# Designing a minibinder against an Aspergillaceae short-chain dehydrogenase/reductase

The target is a short-chain dehydrogenase/reductase (SDR) from Aspergillaceae, possibly a single domain of it.

Target sequence: MSSPLPIVICALDSGIGKPVSELLLPEFEVTHFIQSLSAAQSEIPHLLAGRDPQSPHINDVGTKDYSRAVRAIIFGRGFDLEDIEALRENVASISQDPVVWIAGDPSRKPPPGAVPPPNYHQLVAGVARKLLGGWVEAGATSNEFILY

Starting minibinder: QEYIREFRDLLFAVIRYLAEDPDEAEFYMDIFDGIEDVDEMLYVLYEFLQNNIEDSEAAFRLYLYLKRVVKKFEKKEKKKKK

Predicted complex (target, then binder):
Amino acid sequence: MSSPLPIVICALDSGIGKPVSELLLPEFEVTHFIQSLSAAQSEIPHLLAGRDPQSPHINDVGTKDYSRAVRAIIFGRGFDLEDIEALRENVASISQDPVVWIAGDPSRKPPPGAVPPPNYHQLVAGVARKLLGGWVEAGATSNEFILY
Amino acid sequence: QEYIREFRDLLFAVIRYLAEDPDEAEFYMDIFDGIEDVDEMLYVLYEFLQNNIEDSEAAFRLYLYLKRVVKKFEKKEKKKKK
Repeated sequence: MSSPLPIVICALDSGIGKPVSELLLPEFEVTHFIQSLSAAQSEIPHLLAGRDPQSPHINDVGTKDYSRAVRAIIFGRGFDLEDIEALRENVASISQDPVVWIAGDPSRKPPPGAVPPPNYHQLVAGVARKLLGGWVEAGATSNEFILY
Repeated sequence: QEYIREFRDLLFAVIRYLAEDPDEAEFYMDIFDGIEDVDEMLYVLYEFLQNNIEDSEAAFRLYLYLKRVVKKFEKKEKKKKK
């Protein structure tokens, strides 16, 4: 309750990153925003260890406060689930605390021709808040992998 | 424009009936209040139905039915406008 839970978001497009980050406060602080699998593979180990990701800042999303190890890693739908699972396995031993991983369910992707609304950031933030909130309410004690 | 408001009102009734709890219903209703385009409404409708109906196939069939309803009214409005 006292301080926000530090999280990282991985998404190919950073356009909604700031409004999503604002809507997740005060409970969740997006510290860093990653835009490629290769960057995630390089940077997430550092973030899980409570360290600077040691990479150029290619976007202006995130508080850049790396003093606390991230507790949640959220992937947008641009990433293959197999790659996310492999990354999660590769970094499994780094964190001293449980970490929740959230990624898109390929079977639930919107139908072809679907057009996201201009307020899409509200939808994204609400879904993220519900999933993160549920994990925290359950005690934040599991290394869970949640699909949306 | 008239049919968009009527469709949104229909969706509010669907949301109130199907949502997991009142907070979820209010969240989705607020989202729909900000949308004036049918295709954008259909995007959010799909998300809502998949998240609130356990049987994914039943959710998709209801989505297709509601899509057909609104697309039928949309075509009638466009013919009237010339």

All structures and effects on binding described here are computed, not measured.

## Design 1: I31T/E40K

The double substitution I31T/E40K is predicted to destabilize the complex severely. In the starting design, binder Ile31 rests against target Gln122 and forms a backbone hydrogen bond with Asn119, while binder Glu40 lies on target Pro117 and Pro118. Threonine reduces the nonpolar surface and lysine reverses a charge. The variant cannot be placed reliably on the target, and either change could be responsible. The starting sequence remains the working design.

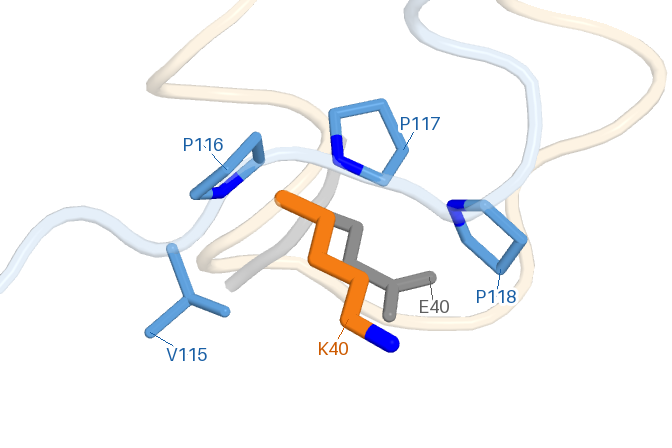
E40K beside target Val115, Pro116, Pro117 and Pro118, with the old side chain in gray, the new one in orange and target residues in blue. Only one of the repeated predictions is pictured each time, with dashes for its possible hydrogen bonds; some don't hold up in repeat predictions, and the text doesn't count them.

## Design 2: E47M/F60Y

With E47M/F60Y, the modelled interaction gets stronger. Binder Met47 lies against target Leu123, as Glu47 did, but offers a flexible, nonpolar side chain in place of a carboxylate. Binder position 60 has no persistent target contact as either phenylalanine or tyrosine. A better hydrophobic match to Leu123 is the likelier explanation, although neither change is tested alone. Both enter the working design.

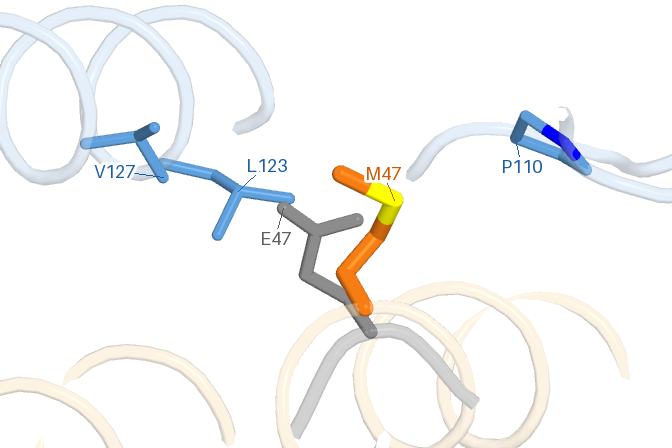
E47M with target Pro110, Leu123 and Val127.

## Design 3: I31T/E40D

I31T/E40D gives a poorer predicted binder. Binder Thr31 keeps the backbone hydrogen bond to target Asn119 but packs against Leu123 instead of Gln122. The shorter Asp40 reaches target Pro117 but not Pro118. Binder Ile35 and Val44 also leave Pro117, with Val44 turning to Leu123, and binder Asp39 loses target Val115. The pair appears to loosen the fit along the target's proline-rich loop and is discarded.

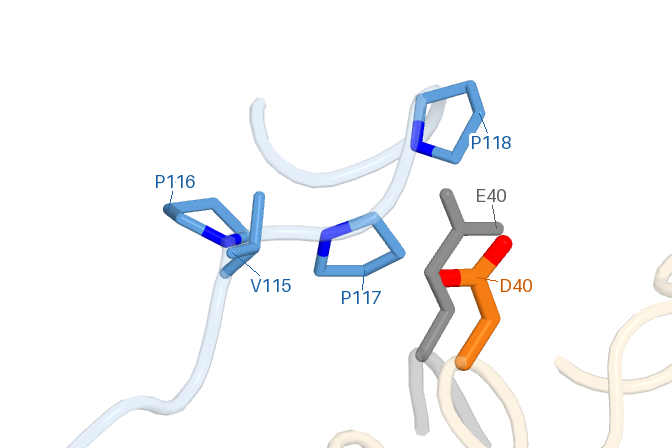
E40D with target Val115, Pro116, Pro117 and Pro118.

## Design 4: Y28R

On its own, Y28R is predicted to diminish binding greatly. Binder Tyr28, in helix 2, lays its ring against target Leu123, and with arginine no dependable binding arrangement emerges. A charged, flexible side chain is probably a poor replacement for a broad aromatic face beside a leucine. Tyr28 stays.

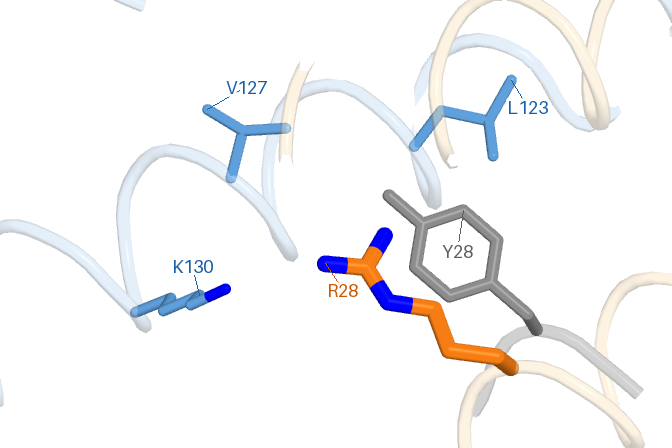
Y28R with target Leu123, Val127 and Lys130.

## Design 5: Y28L/Q50F

The modelled interaction gets much weaker with Y28L/Q50F. Leucine keeps binder position 28 hydrophobic but removes the ring that meets target Leu123. Phenylalanine replaces binder Gln50, which packs against and hydrogen-bonds to target Arg108. The binder's position again becomes uncertain. Together with design 4, this suggests that Tyr28's size and shape matter, though Phe50 may share the blame. Neither substitution is kept.

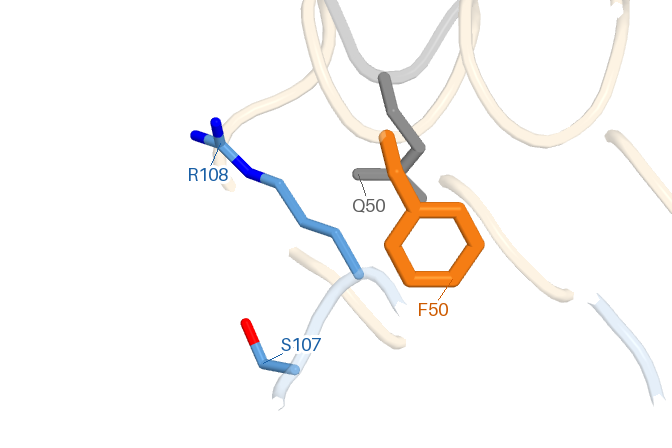
Q50F with target Ser107 and Arg108.

## Design 6: E24Q/S56W

E24Q/S56W yields a far poorer predicted binder. Binder Glu24 forms a salt bridge with target Lys130, which neutral glutamine cannot reproduce. Binder Ser56, in helix 4, sits against target Arg108, where tryptophan needs much more room. Lost charge pairing and crowding are both plausible causes, but there is no trustworthy model of this complex to distinguish them. The working design is unchanged.

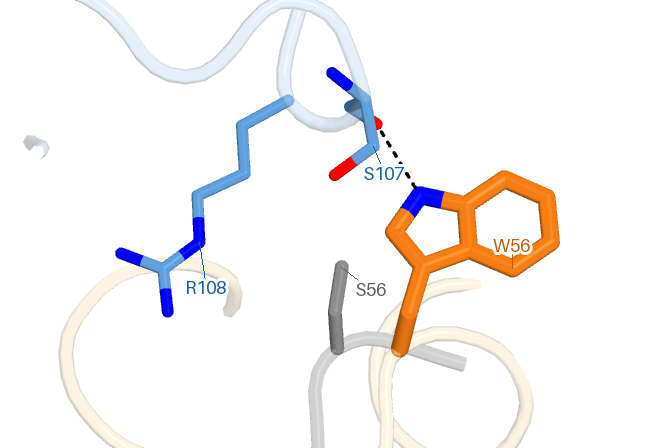
S56W with target Ser107 and Arg108.

## Design 7: Q50M

Q50M leaves predicted binding essentially unchanged. The hydrogen bonds from binder Gln50 to target Arg108 disappear, and methionine only grazes Ser107 and Arg108. Binder Glu54 and Ser56 also lose contact with Arg108. These interactions thus seem dispensable here, a reminder that a modelled hydrogen bond need not add net stability. With nothing gained, Gln50 is retained.

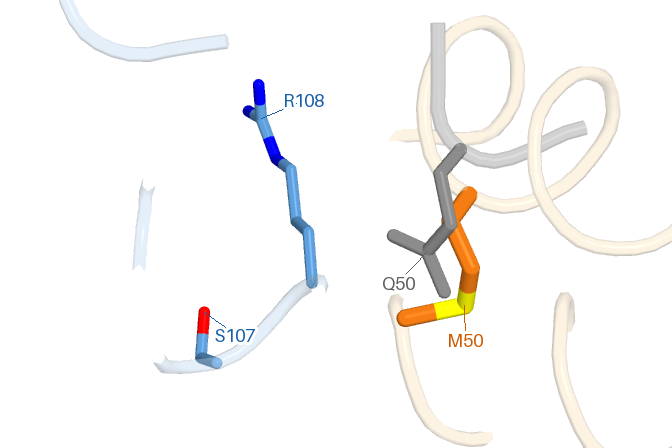
Q50M with target Ser107 and Arg108.

## Design 8: Q50E

Q50E is predicted to destabilize the complex. Binder Glu50 trades glutamine's hydrogen bonds for a salt bridge with target Arg108. Binder Ser56 loses Arg108, while binder Asp39 and Glu40 gain contacts with target Val115. The contacts do not explain the decline, since methionine gives up the same hydrogen bonds without penalty. One possibility is that stripping water from the carboxylate costs more than the salt bridge returns. The substitution is dropped.

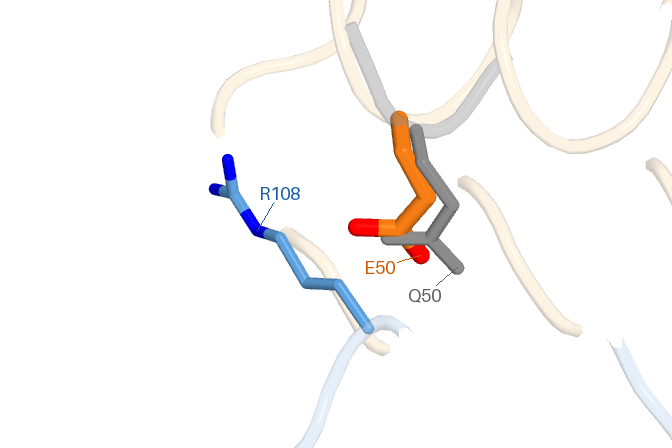
Q50E with target Arg108.

## Design 9: G34Q/Y46F

Combining G34Q and Y46F is predicted to boost binding. Binder Gly34 has only marginal contact with target Asn119, whereas Gln34 packs against it and hydrogen-bonds to both Asn119 and Gln122. Binder Phe46 gives up tyrosine's hydrogen bonds to the backbone of target Arg108 and Lys109, yet its ring still covers the stretch from Arg108 to Pro111. The new amide contacts may outweigh that loss, or the hydroxyl may contribute little. Both substitutions are carried forward.

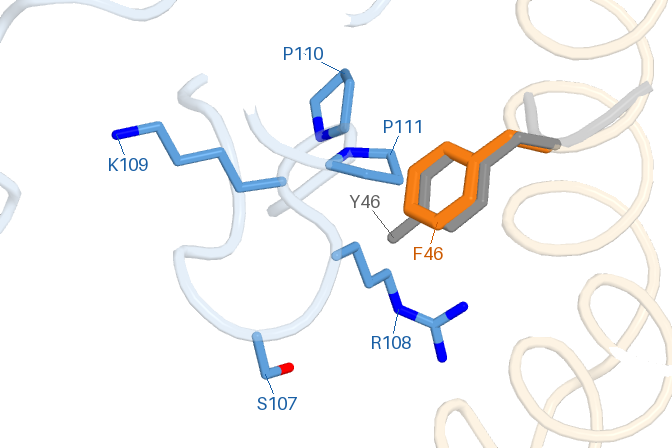
Y46F with target Ser107, Arg108, Lys109, Pro110 and Pro111.

## Design 10: I31V/Y60K

The modelled interaction is about as strong with I31V/Y60K as without it. Binder Val31 preserves isoleucine's contacts with target Asn119 and Gln122, plausibly because it is also nonpolar and β-branched. Binder Lys60 adds a hydrogen bond to the backbone of target Ser107, and binder Asp30 adds one to Gln122, without net benefit. The working design keeps Ile31 and Tyr60.

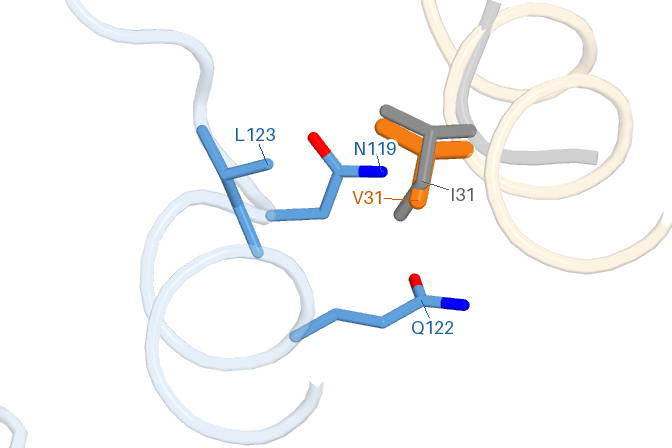
I31V with target Asn119, Gln122 and Leu123.

## Design 11: Q34N/S56W

Q34N/S56W is predicted to diminish binding sharply. Binder Asn34, one methylene shorter than glutamine, loses the hydrogen bonds to target Asn119 and Gln122. Binder Trp56 still touches target Arg108 but lacks serine's hydrogen bond to the Ser107 backbone. Binder Gln50 and Ile53 also lose their hydrogen bonds to Arg108, though binder Glu40 gains contact with Val115. Both designs containing Trp56 fare badly, hinting that bulk is unwelcome there, but each carries a second change. The pair is rejected.

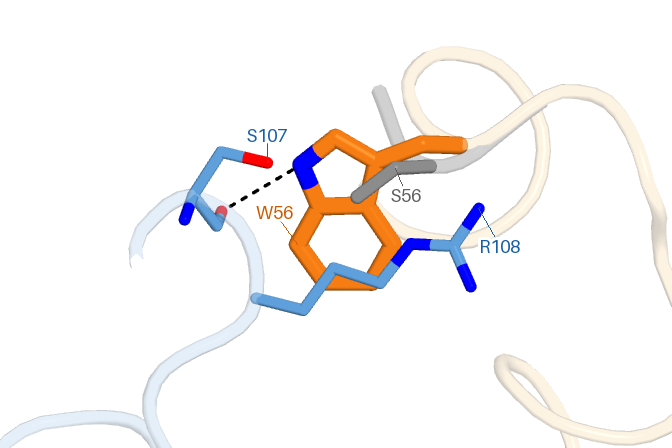
S56W with target Ser107 and Arg108.

## Design 12: E24S/I35Q

With E24S/I35Q, the modelled interaction gets weaker. Binder Ser24 cannot maintain the salt bridge to target Lys130, although binder Asp21 forms one instead. Binder Gln35 exchanges isoleucine's packing on target Pro117 for a hydrogen bond to Asn119. Meanwhile, binder Ile31 loses its bond to Asn119 and Val44 leaves Pro117. The new polar contacts apparently fail to compensate, so Glu24 and Ile35 stay.

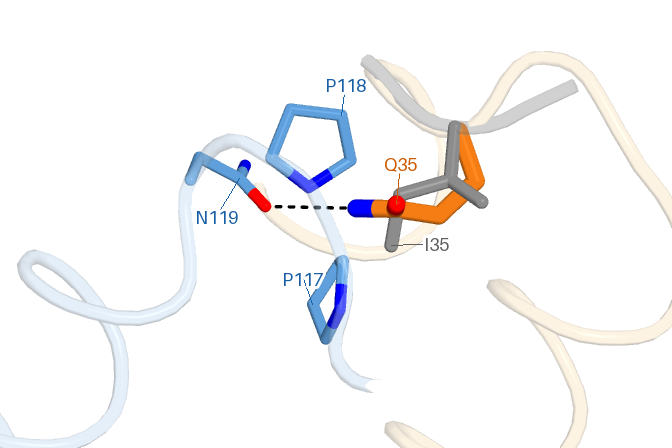
I35Q with target Pro117, Pro118 and Asn119.

## Design 13: N51L/N52S

N51L/N52S produces a better predicted binder. Binder Asn51, in helix 3, only brushes target Val127 and Lys130, while leucine packs against Val127 and Tyr148. Neither asparagine nor serine at binder position 52 makes lasting contact. The gain probably comes from extending the hydrophobic interface through Leu51, though its effect is not isolated. Both changes join the working design.

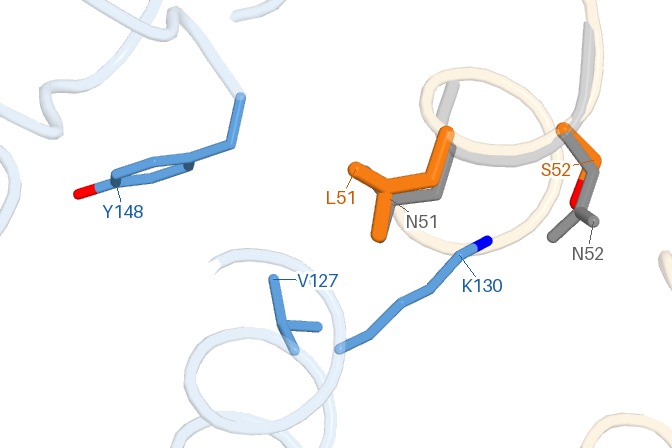
N51L and N52S with target Val127, Lys130 and Tyr148.

## Design 14: V44A

The single substitution V44A is predicted to stabilize the complex greatly. Binder Val44 rests on target Pro117, whereas Ala44 meets Leu123. Binder Met47 gains contact with target Tyr120, and binder Glu20 and Leu51 now pack against Lys130. In exchange, binder Phe27 loses target Gln122 and Glu40 loses Pro118. These scattered changes suggest that the smaller side chain lets helix 3 settle into a better position, and alanine's high helix propensity may also help. Ala44 is adopted.

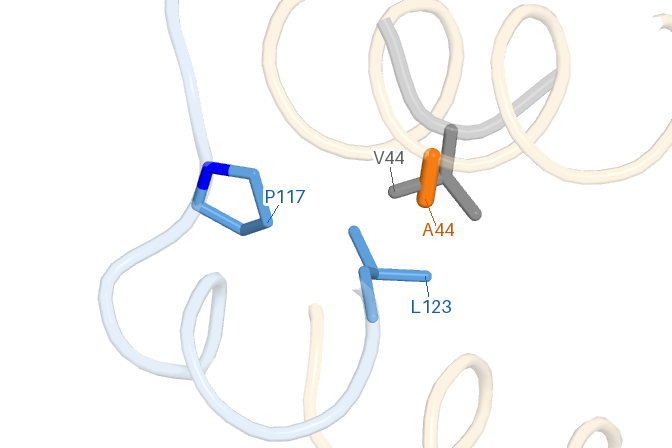
V44A with target Pro117 and Leu123.

## Design 15: D23E/Y43F

D23E/Y43F makes little difference to predicted binding. Binder position 23 has no sustained target contact with either acidic residue. Binder Phe43 matches tyrosine's packing against target Pro110, Ala114 through Pro117, and Tyr120. The ring, rather than its hydroxyl, therefore appears to do the work in this proline-rich site. The working design stays as it is.

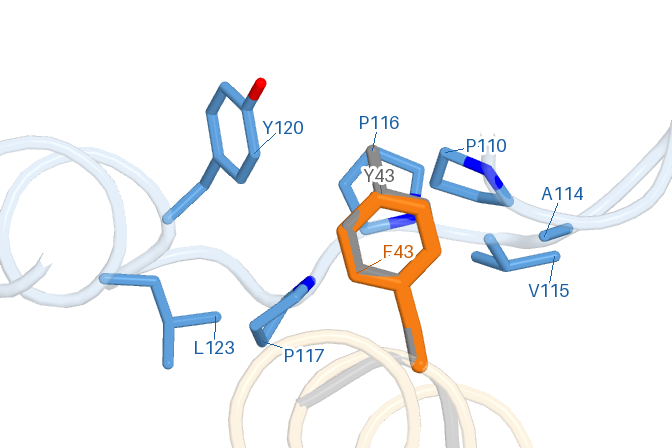
Y43F with target Pro110, Ala114, Val115, Pro116, Pro117, Tyr120 and Leu123.

## Design 16: F27L/I31L

The modelled interaction becomes far weaker with F27L/I31L. Binder Phe27 lies on target Gly126, where the absence of a side chain leaves room for a flat ring, and leucine scarcely reaches this surface. Binder Leu31 retains isoleucine's contacts and adds packing against target Asn119. Loss of the ring is the more evident cause, although altered branching at position 31 may contribute. Neither change is kept.

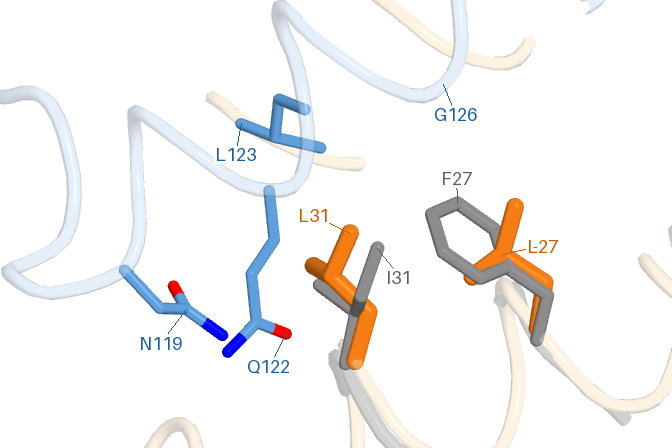
F27L and I31L with target Asn119, Gln122, Leu123 and Gly126.

## The final design

Design 14 is the best overall. It carries G34Q/V44A/Y46F/E47M/N51L/N52S/F60Y and is a far better predicted binder than the starting sequence, with a confidently modelled interface.

Final sequence: QEYIREFRDLLFAVIRYLAEDPDEAEFYMDIFDQIEDVDEMLYALFMFLQLSIEDSEAAYRLYLYLKRVVKKFEKKEKKKKK

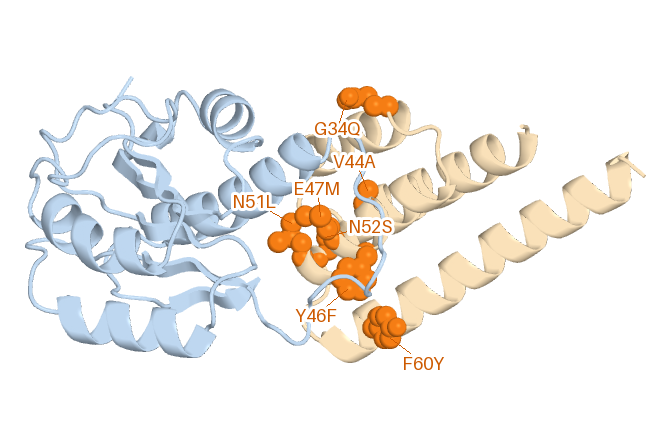
The final complex, with the target in pale blue, the binder in pale orange and side chains that differ from the start as orange spheres.

## What the predictions favor

On the target helix bearing Leu123, Gly126 and Val127, the predictions favor nonpolar partners: aromatic rings at binder positions 27 and 28, isoleucine or valine at 31, methionine at 47 and leucine at 51. A small alanine at binder position 44 gives the clearest single gain.

Along the target's proline-rich loop, they favor rings at binder positions 43 and 46, where hydroxyls appear optional, with Ile35 and Glu40 against target Pro117. Favored polar contacts pair binder Gln34 with target Gln122 and binder Glu24 with target Lys130, which binder Glu20 also engages. Beside target Arg108, glutamine or methionine suits binder position 50, and serine is the safer choice at 56.

Arginine at binder position 28 and glutamate at 50 are each predicted to weaken binding. On the less certain evidence of paired substitutions, the predictions also disfavor leucine at 27 or 28, threonine at 31, a shorter amide at 34, loss of the charge at 24 and tryptophan at 56.